The target is a limonene-1,2-epoxide hydrolase domain-containing protein from Alphaproteobacteria.

Target sequence: MMTNRDQALAFIELWSRRDLDAILAAMTDDCFYHNIPWPPLVGRDAIREGLAMFVGDAEAIDWRVLHAAETPDGAVLTERLDRFLIKGQWIEMPVMGTFELRDGLIARWRDYFDAAQFQQAMAALA

Starting antibody Fv, numbered sequentially along each chain: VH: QVQLVQSGAEVKKPGSSVKVSCKASGGSQTYLIIHWVRQAPGQGLEWIGRIVFYNGDTNYNQKFKGRATITADKSTSTAYMELSSLRSEDTAVYYCARRFYLFGELKFYWGQGTLVTVSS VL: QIQLTQSPSSLSASVGDRVTITCSASSSVYAVYWYQQKPGKAPKAWIYYTSYLVSGVPSRFSGSGSGTDYTLTISSLQPEDFATYYCQQDHRGPRTFGGGTKVEIK

Co-folded model of the target and the binder:
Amino acid sequence: MMTNRDQALAFIELWSRRDLDAILAAMTDDCFYHNIPWPPLVGRDAIREGLAMFVGDAEAIDWRVLHAAETPDGAVLTERLDRFLIKGQWIEMPVMGTFELRDGLIARWRDYFDAAQFQQAMAALA
Amino acid sequence: QVQLVQSGAEVKKPGSSVKVSCKASGGSQTYLIIHWVRQAPGQGLEWIGRIVFYNGDTNYNQKFKGRATITADKSTSTAYMELSSLRSEDTAVYYCARRFYLFGELKFYWGQGTLVTVSS
Amino acid sequence: QIQLTQSPSSLSASVGDRVTITCSASSSVYAVYWYQQKPGKAPKAWIYYTSYLVSGVPSRFSGSGSGTDYTLTISSLQPEDFATYYCQQDHRGPRTFGGGTKVEIK
Repeated sequence: MMTNRDQALAFIELWSRRDLDAILAAMTDDCFYHNIPWPPLVGRDAIREGLAMFVGDAEAIDWRVLHAAETPDGAVLTERLDRFLIKGQWIEMPVMGTFELRDGLIARWRDYFDAAQFQQAMAALA
Repeated sequence: QVQLVQSGAEVKKPGSSVKVSCKASGGSQTYLIIHWVRQAPGQGLEWIGRIVFYNGDTNYNQKFKGRATITADKSTSTAYMELSSLRSEDTAVYYCARRFYLFGELKFYWGQGTLVTVSS
Repeated sequence: QIQLTQSPSSLSASVGDRVTITCSASSSVYAVYWYQQKPGKAPKAWIYYTSYLVSGVPSRFSGSGSGTDYTLTISSLQPEDFATYYCQQDHRGPRTFGGGTKVEIK
């Protein structure tokens, strides 16, 4: 039986394959996904609509887990460098993420990052 | 930019069917989801159903199950909603809609609406 | 499927009044969305995930609530706020709308 940490790491690895179906199937149908600087997305349909740019338009995704830990109550905390290849340029974002699981599926996911840094990286692609 | 363009108004007789189209353009086309909503004259909004383009998955309001059929043509980014066994109470403006996430901002797009009139 | 009941179905108020519209769900939802619709126009998204204003929506609008009970509030009604407001839930399965609340300016 995989730990919650192992399940969250496997979930992160799905992103390198850019397989949005597999990503969504690893979430509960009511999954709460919150990029903290922005409003949350709840449910697979909303999350699918919200991820279209990152998964559909990225030429490659390379999310690097620097540290991962599981709390006594089963939450998973990660420090990551999230890299996206868009229009031939790598965009790199330091991210702290939290994952909560229910029945082996991601039920809540929060990512903390600097929104101004992200905005500046995206503007440079113009 | 991002647009949803619907087919033109239609006048139909009771018992017939109507097929309304909605062409999506602009923005990300990967994993496109189109929702259908209608509004009878002087009435509120009513969700009919939605389709996920890449796999054809549909979900319907139980009220319309058996009469509504939502399909998609991925090559043209066009969704279709067909309503059969039309009655006068099906007279409404039919809208398609999508959501699009752009730089932390959730954008909502609606087609211009298609008036379907059912009269003898 | 989840039913949304809006109250009141219509109201009249003066410019400057505080207006509150309620939306009650038949069972608990995580959040509601609000739409503004003016006659002859497609609906516009107004508030999402209960309390987040869509870009361009004036700050006099706010949303709150949890569980089964949600509200939209206009702190100081303006003439351009004349419209019908719909709540909508997207919790699971079929998306459902409330019946609408028509706001008229005296």

All structures and changes in binding described here are computational predictions, not laboratory measurements.

## Round 1: L106H+Y30N

Heavy-chain L106H is paired with light-chain Y30N. The leucine rests on target L41, while the tyrosine hydrogen-bonds to target D30 and touches V42. Predicted affinity falls sharply, and the antibody can no longer be placed reliably. Lost hydrophobic contact may be responsible, but the two changes cannot be separated.

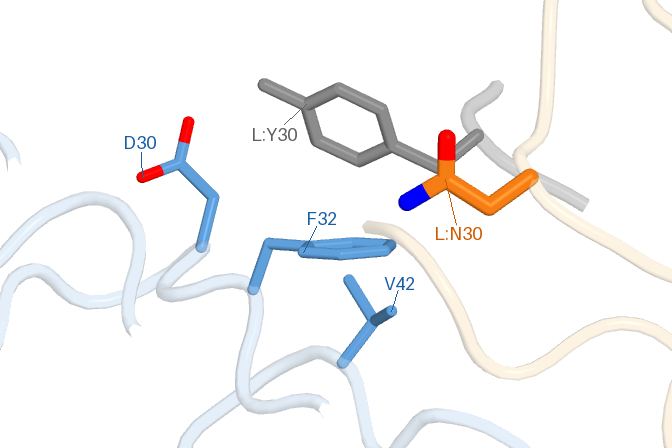
Light-chain Y30N near target D30, F32 and V42, with the old side chain gray, the new one orange and target residues blue. Only one of the repeated predictions is pictured each time, with dashes for its possible hydrogen bonds; the description keeps to bonds found in a majority of the models.

## Round 2: Y30D

Light-chain Y30D alone replaces the tyrosine lying against target D30 and V42. Predicted affinity is essentially unchanged, and the starting design remains the current lead. The aspartate keeps only the V42 contact. The ring and its hydrogen bond thus seem dispensable, which casts suspicion on heavy-chain L106H in round 1.

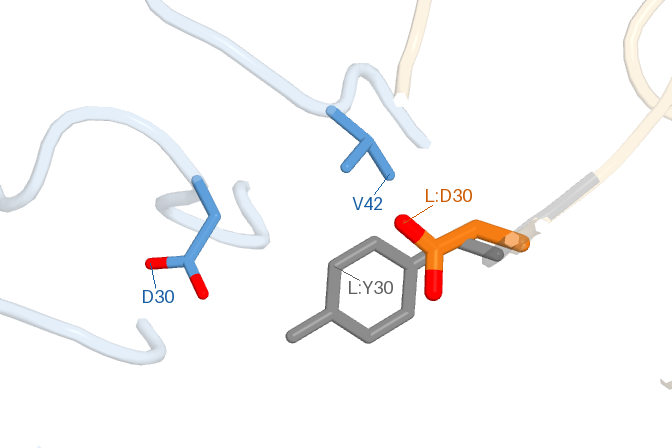
Light-chain Y30D beside target D30 and V42.

## Round 3: Y30K+Y49L

Light-chain Y30K+Y49L alters the same tyrosine and another that covers target F32, P40 and V42. The calculation strongly disfavors the pair and yields no dependable complex. Removing both rings around target V42 may be too costly, although either new side chain could itself be at fault.

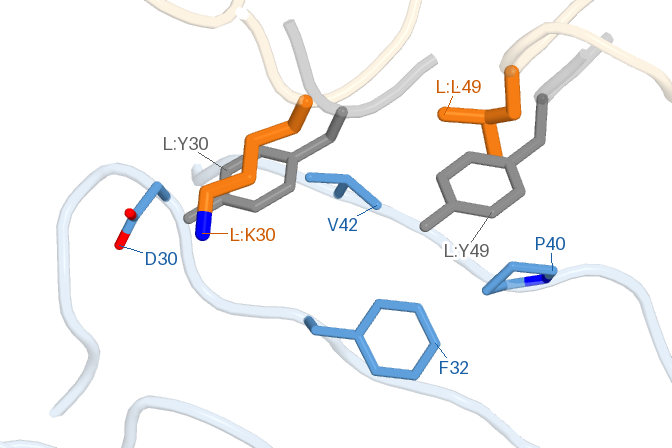
Light-chain Y30K+Y49L with target D30, F32, P40 and V42.

## Round 4: Y49M

Light-chain Y49M puts a flexible side chain in place of the ring on target F32, P40 and V42. Predicted affinity holds steady, and the change is not kept. Methionine touches only P40, and light-chain Y30 loses its hydrogen bond, while heavy-chain L102 meets target M53. An aromatic residue appears unnecessary at position 49.

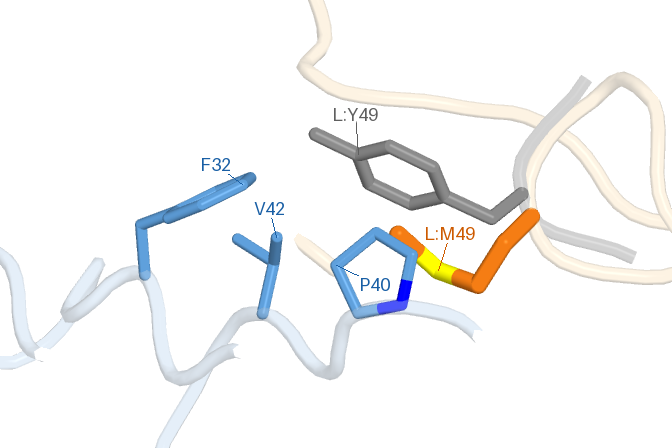
Light-chain Y49M against target F32, P40 and V42.

## Round 5: S28L+I33K

In heavy-chain S28L+I33K, the original serine only grazes target M53 and D57, whereas the isoleucine sits against D45, R48 and E49. The variant is a far poorer predicted binder, with no well-defined binding mode. I33K is the likelier cause: despite the nearby acids, lysine may fit badly and bring its charge close to target R48.

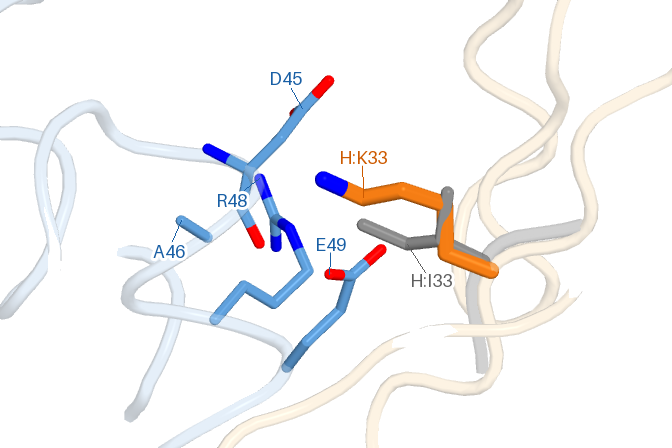
Heavy-chain I33K, laid onto the earlier design's pose, with target D45, A46, R48 and E49.

## Round 6: I33Y+Y52L

Heavy-chain I33Y revisits that isoleucine, together with light-chain Y52L, which removes a ring from target P39 and P40. Predicted affinity is much lower, and the docking is uncertain. Along with round 5, this suggests that position 33 needs a compact nonpolar residue, though neither round isolates it.

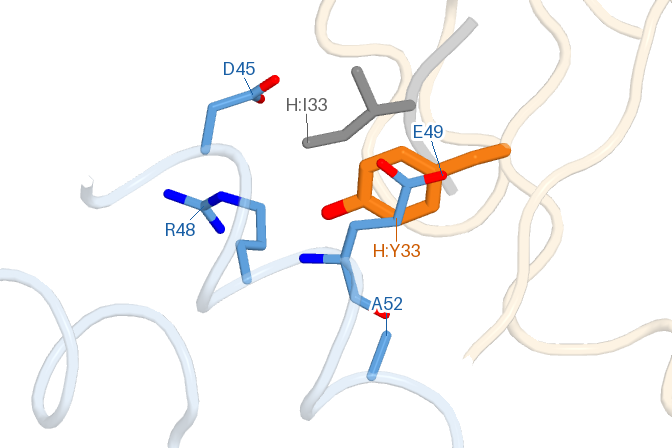
Heavy-chain I33Y among target D45, R48, E49 and A52.

## Round 7: R50K

Heavy-chain R50K retains the positive charge of a residue that forms a salt bridge with target D45. Predicted affinity falls steeply, and no trustworthy arrangement emerges. Charge alone seems insufficient, probably because lysine lacks the reach and hydrogen-bonding geometry of arginine's guanidinium group.

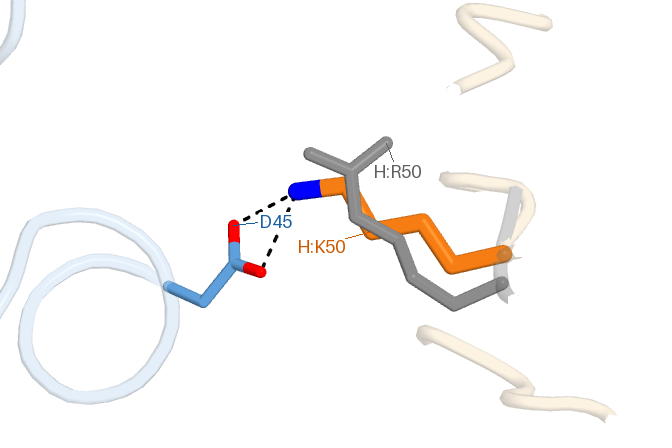
Heavy-chain R50K opposite target D45.

## Round 8: Y54S

Heavy-chain Y54S shrinks a residue that leans on target D21 and hydrogen-bonds to it. Predicted affinity rises greatly, and this variant becomes the current lead. Serine hydrogen-bonds to both target D21 and R48. Heavy-chain Y31 and Y101 gain hydrogen bonds to the target backbone at R18 and E49, respectively, although light-chain Y30 leaves target D30. The smaller side chain plausibly lets the heavy-chain loops settle closer while still offering a hydroxyl.

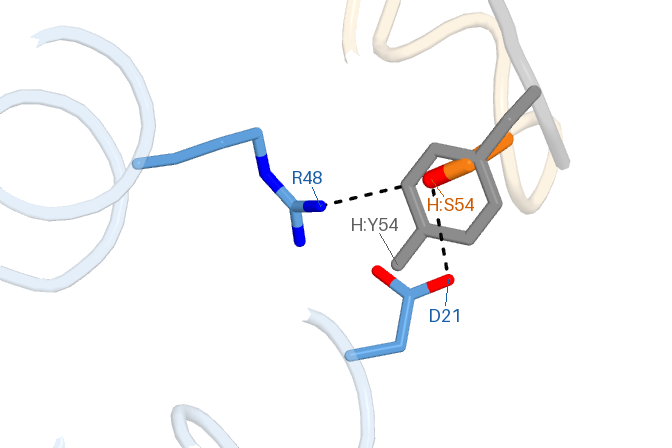
Heavy-chain Y54S with target D21 and R48.

## Round 9: F103H+Y52F

Heavy-chain F103H alters a ring lodged against target W38, F118 and M122, and light-chain Y52F removes a hydroxyl from the ring on P39. The result is a poorer predicted binder than the current lead. Histidine keeps M122 and gains a backbone hydrogen bond with Q119, but gives up W38 and F118. Since light-chain F52 still touches target P39, the likelier cost is placing a polar ring in a hydrophobic patch.

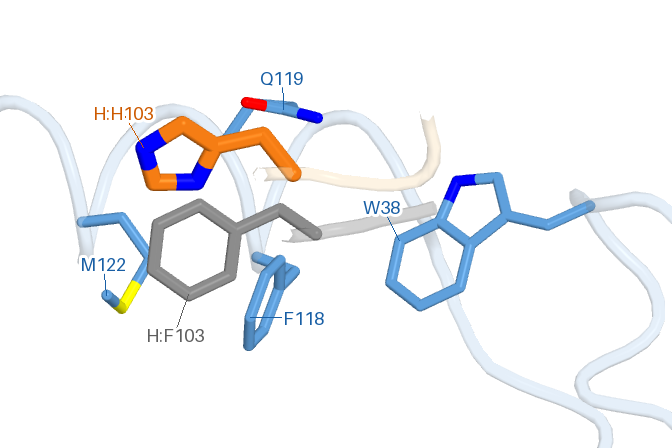
Heavy-chain F103H near target W38, F118, Q119 and M122.

## Round 10: Y101N

Heavy-chain Y101N replaces a tyrosine that contacts target L41 and G50 and shares a backbone hydrogen bond with E49. The calculation shows no clear preference, so the current lead stands. Asparagine retains only G50, and light-chain R95 loses its salt bridge with target E49. New contacts elsewhere, with target M53 and V42, may compensate.

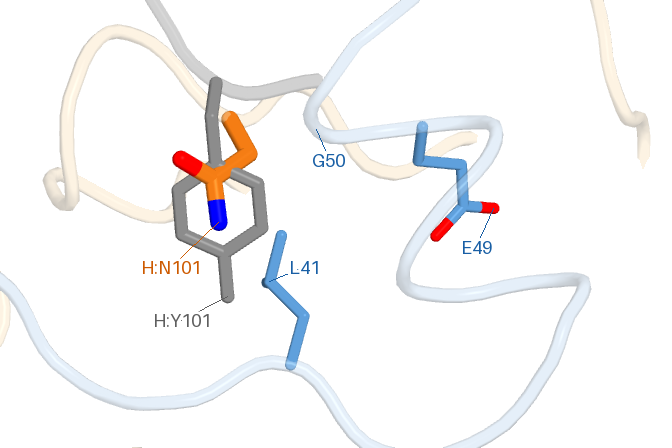
Heavy-chain Y101N beside target L41, E49 and G50.

## Round 11: F100M+P94I

Heavy-chain F100M changes a residue resting on target M53, while light-chain P94I changes one with no consistent target contact. Predicted affinity is higher, and both enter the current lead. Methionine stays on M53, now joined by heavy-chain L102, and the isoleucine likewise finds no stable partner. A flexible methionine may fit better, or removing proline may relax the light-chain loop; the contacts do not decide between these.

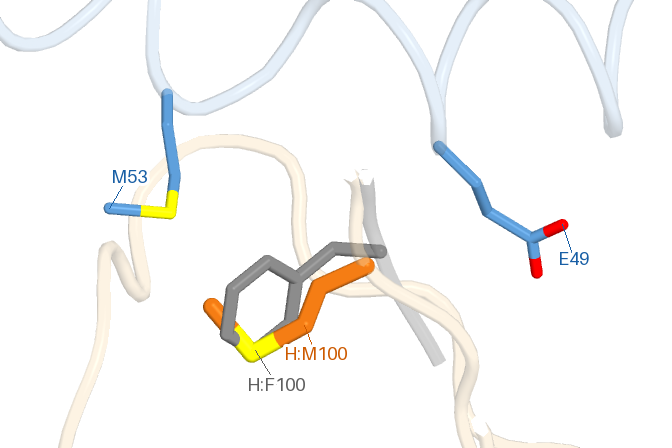
Heavy-chain F100M with target E49 and M53.

## Round 12: Y101L

Heavy-chain Y101L substitutes the tyrosine that now touches target W38 and G50. Predicted affinity stays about level, and tyrosine is retained. Leucine contacts L41 and G50. All three residues tried here reach target G50, which may matter more than having a ring.

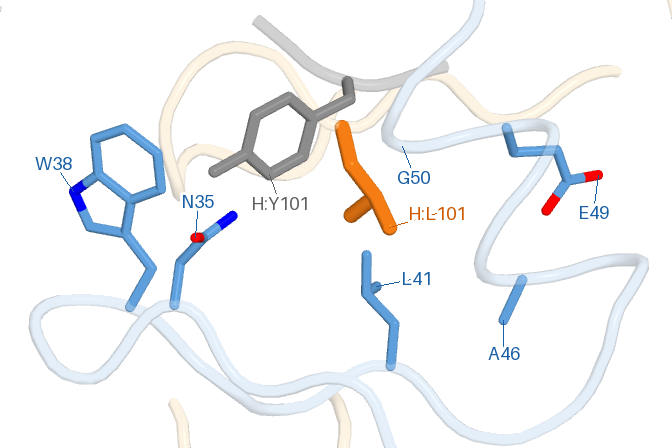
Heavy-chain Y101L amid target W38, L41, E49 and G50.

## Round 13: R50Y+F103Y

Heavy-chain R50Y+F103Y replaces the arginine paired with target D45 and adds a hydroxyl to the ring on F118 and M122. The combination is heavily disfavored by the calculation. Y103 preserves those contacts and adds target F54, but Y50 offers D45 only a hydrogen bond. Given round 7, losing the arginine salt bridge is the more probable cause, though F103Y may contribute.

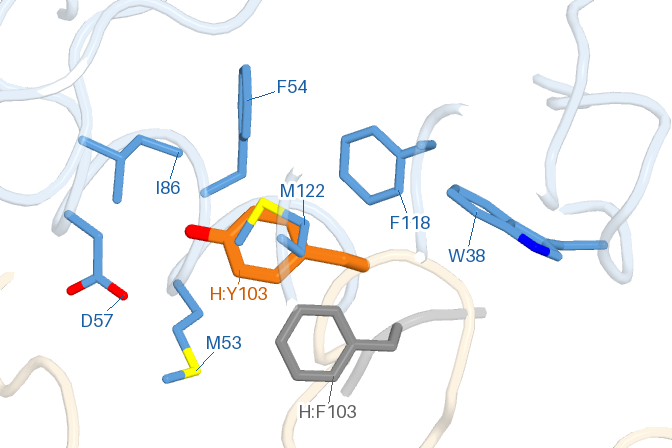
Heavy-chain F103Y near target W38, F54, F118 and M122.

## Round 14: V52D

Heavy-chain V52D introduces an acid where valine lies against target R48. Predicted affinity falls far below that of the current lead, even though the aspartate forms a salt bridge with R48. Heavy-chain S54 switches its hydrogen bond from target D21 to R48, and heavy-chain Y31 loses its bond to the target L20 backbone. The ion pair probably cannot repay these disruptions and the cost of stripping water from a carboxylate.

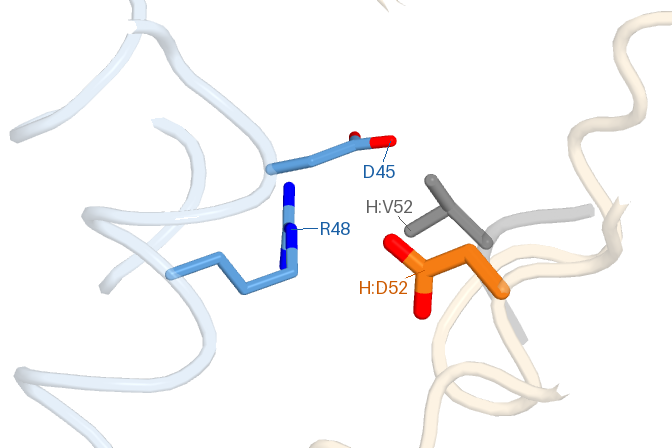
Heavy-chain V52D beside target D45 and R48.

## Round 15: R99N+F108S

Heavy-chain R99N+F108S removes an arginine salt-bridged to target E49 and a phenylalanine with no lasting target contact. The variant is a better predicted binder, and both changes are kept. Asparagine still touches E49, while heavy-chain N55 and Y101 gain contacts with target D21 and E49, respectively. Heavy-chain F103 adds a backbone hydrogen bond with target W38. Smaller residues may let the loop seat more closely, but neither change can be credited alone.

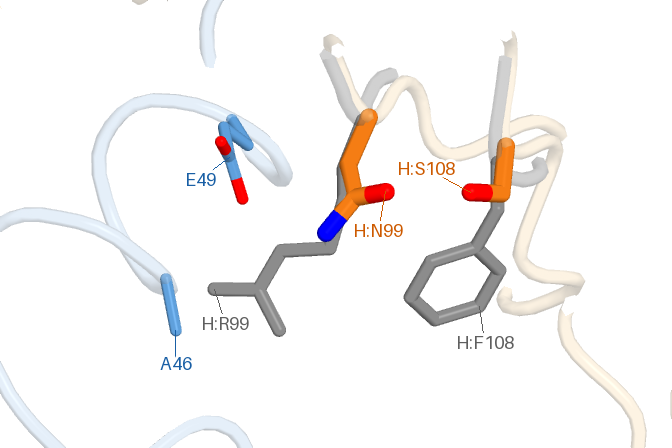
Heavy-chain R99N+F108S with target A46 and E49.

## The final design and what the target prefers

The best design carries heavy-chain Y54S+R99N+F100M+F108S and light-chain P94I. Its predicted affinity is far higher than the starting design's, and its interface is modelled with confidence.

Final sequence: VH: QVQLVQSGAEVKKPGSSVKVSCKASGGSQTYLIIHWVRQAPGQGLEWIGRIVFSNGDTNYNQKFKGRATITADKSTSTAYMELSSLRSEDTAVYYCARNMYLFGELKSYWGQGTLVTVSS VL: QIQLTQSPSSLSASVGDRVTITCSASSSVYAVYWYQQKPGKAPKAWIYYTSYLVSGVPSRFSGSGSGTDYTLTISSLQPEDFATYYCQQDHRGIRTFGGGTKVEIK

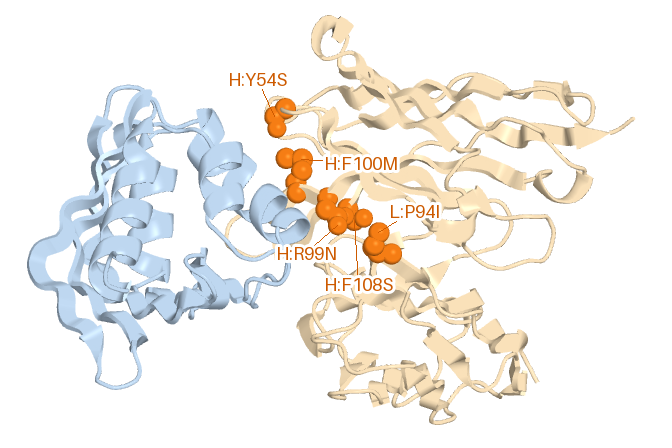
The final complex, with the target pale blue, the binder pale orange and side chains that differ from the start as orange spheres.

The predictions favor an interface carried mainly by the heavy chain. Against the target helix bearing D45, R48 and E49, they favor arginine at heavy-chain position 50 and compact nonpolar residues at 52 and probably 33. A small hydroxyl-bearing residue at heavy-chain 54, facing target D21, gives the clearest single gain. The target's W38, F118 and M122 patch appears to suit heavy-chain F103. Heavy-chain N99 and M100 are also favored, though each only alongside a second change.

Heavy-chain 101 and light-chain 30 and 49 tolerate the single changes tried, although Y30K+Y49L is disfavored. The calculations argue against replacing heavy-chain R50, even with lysine, or putting an acid at heavy-chain 52, and less certainly against histidine at heavy-chain 103 or 106. On this charged surface, they seem to reward close fit more consistently than additional salt bridges.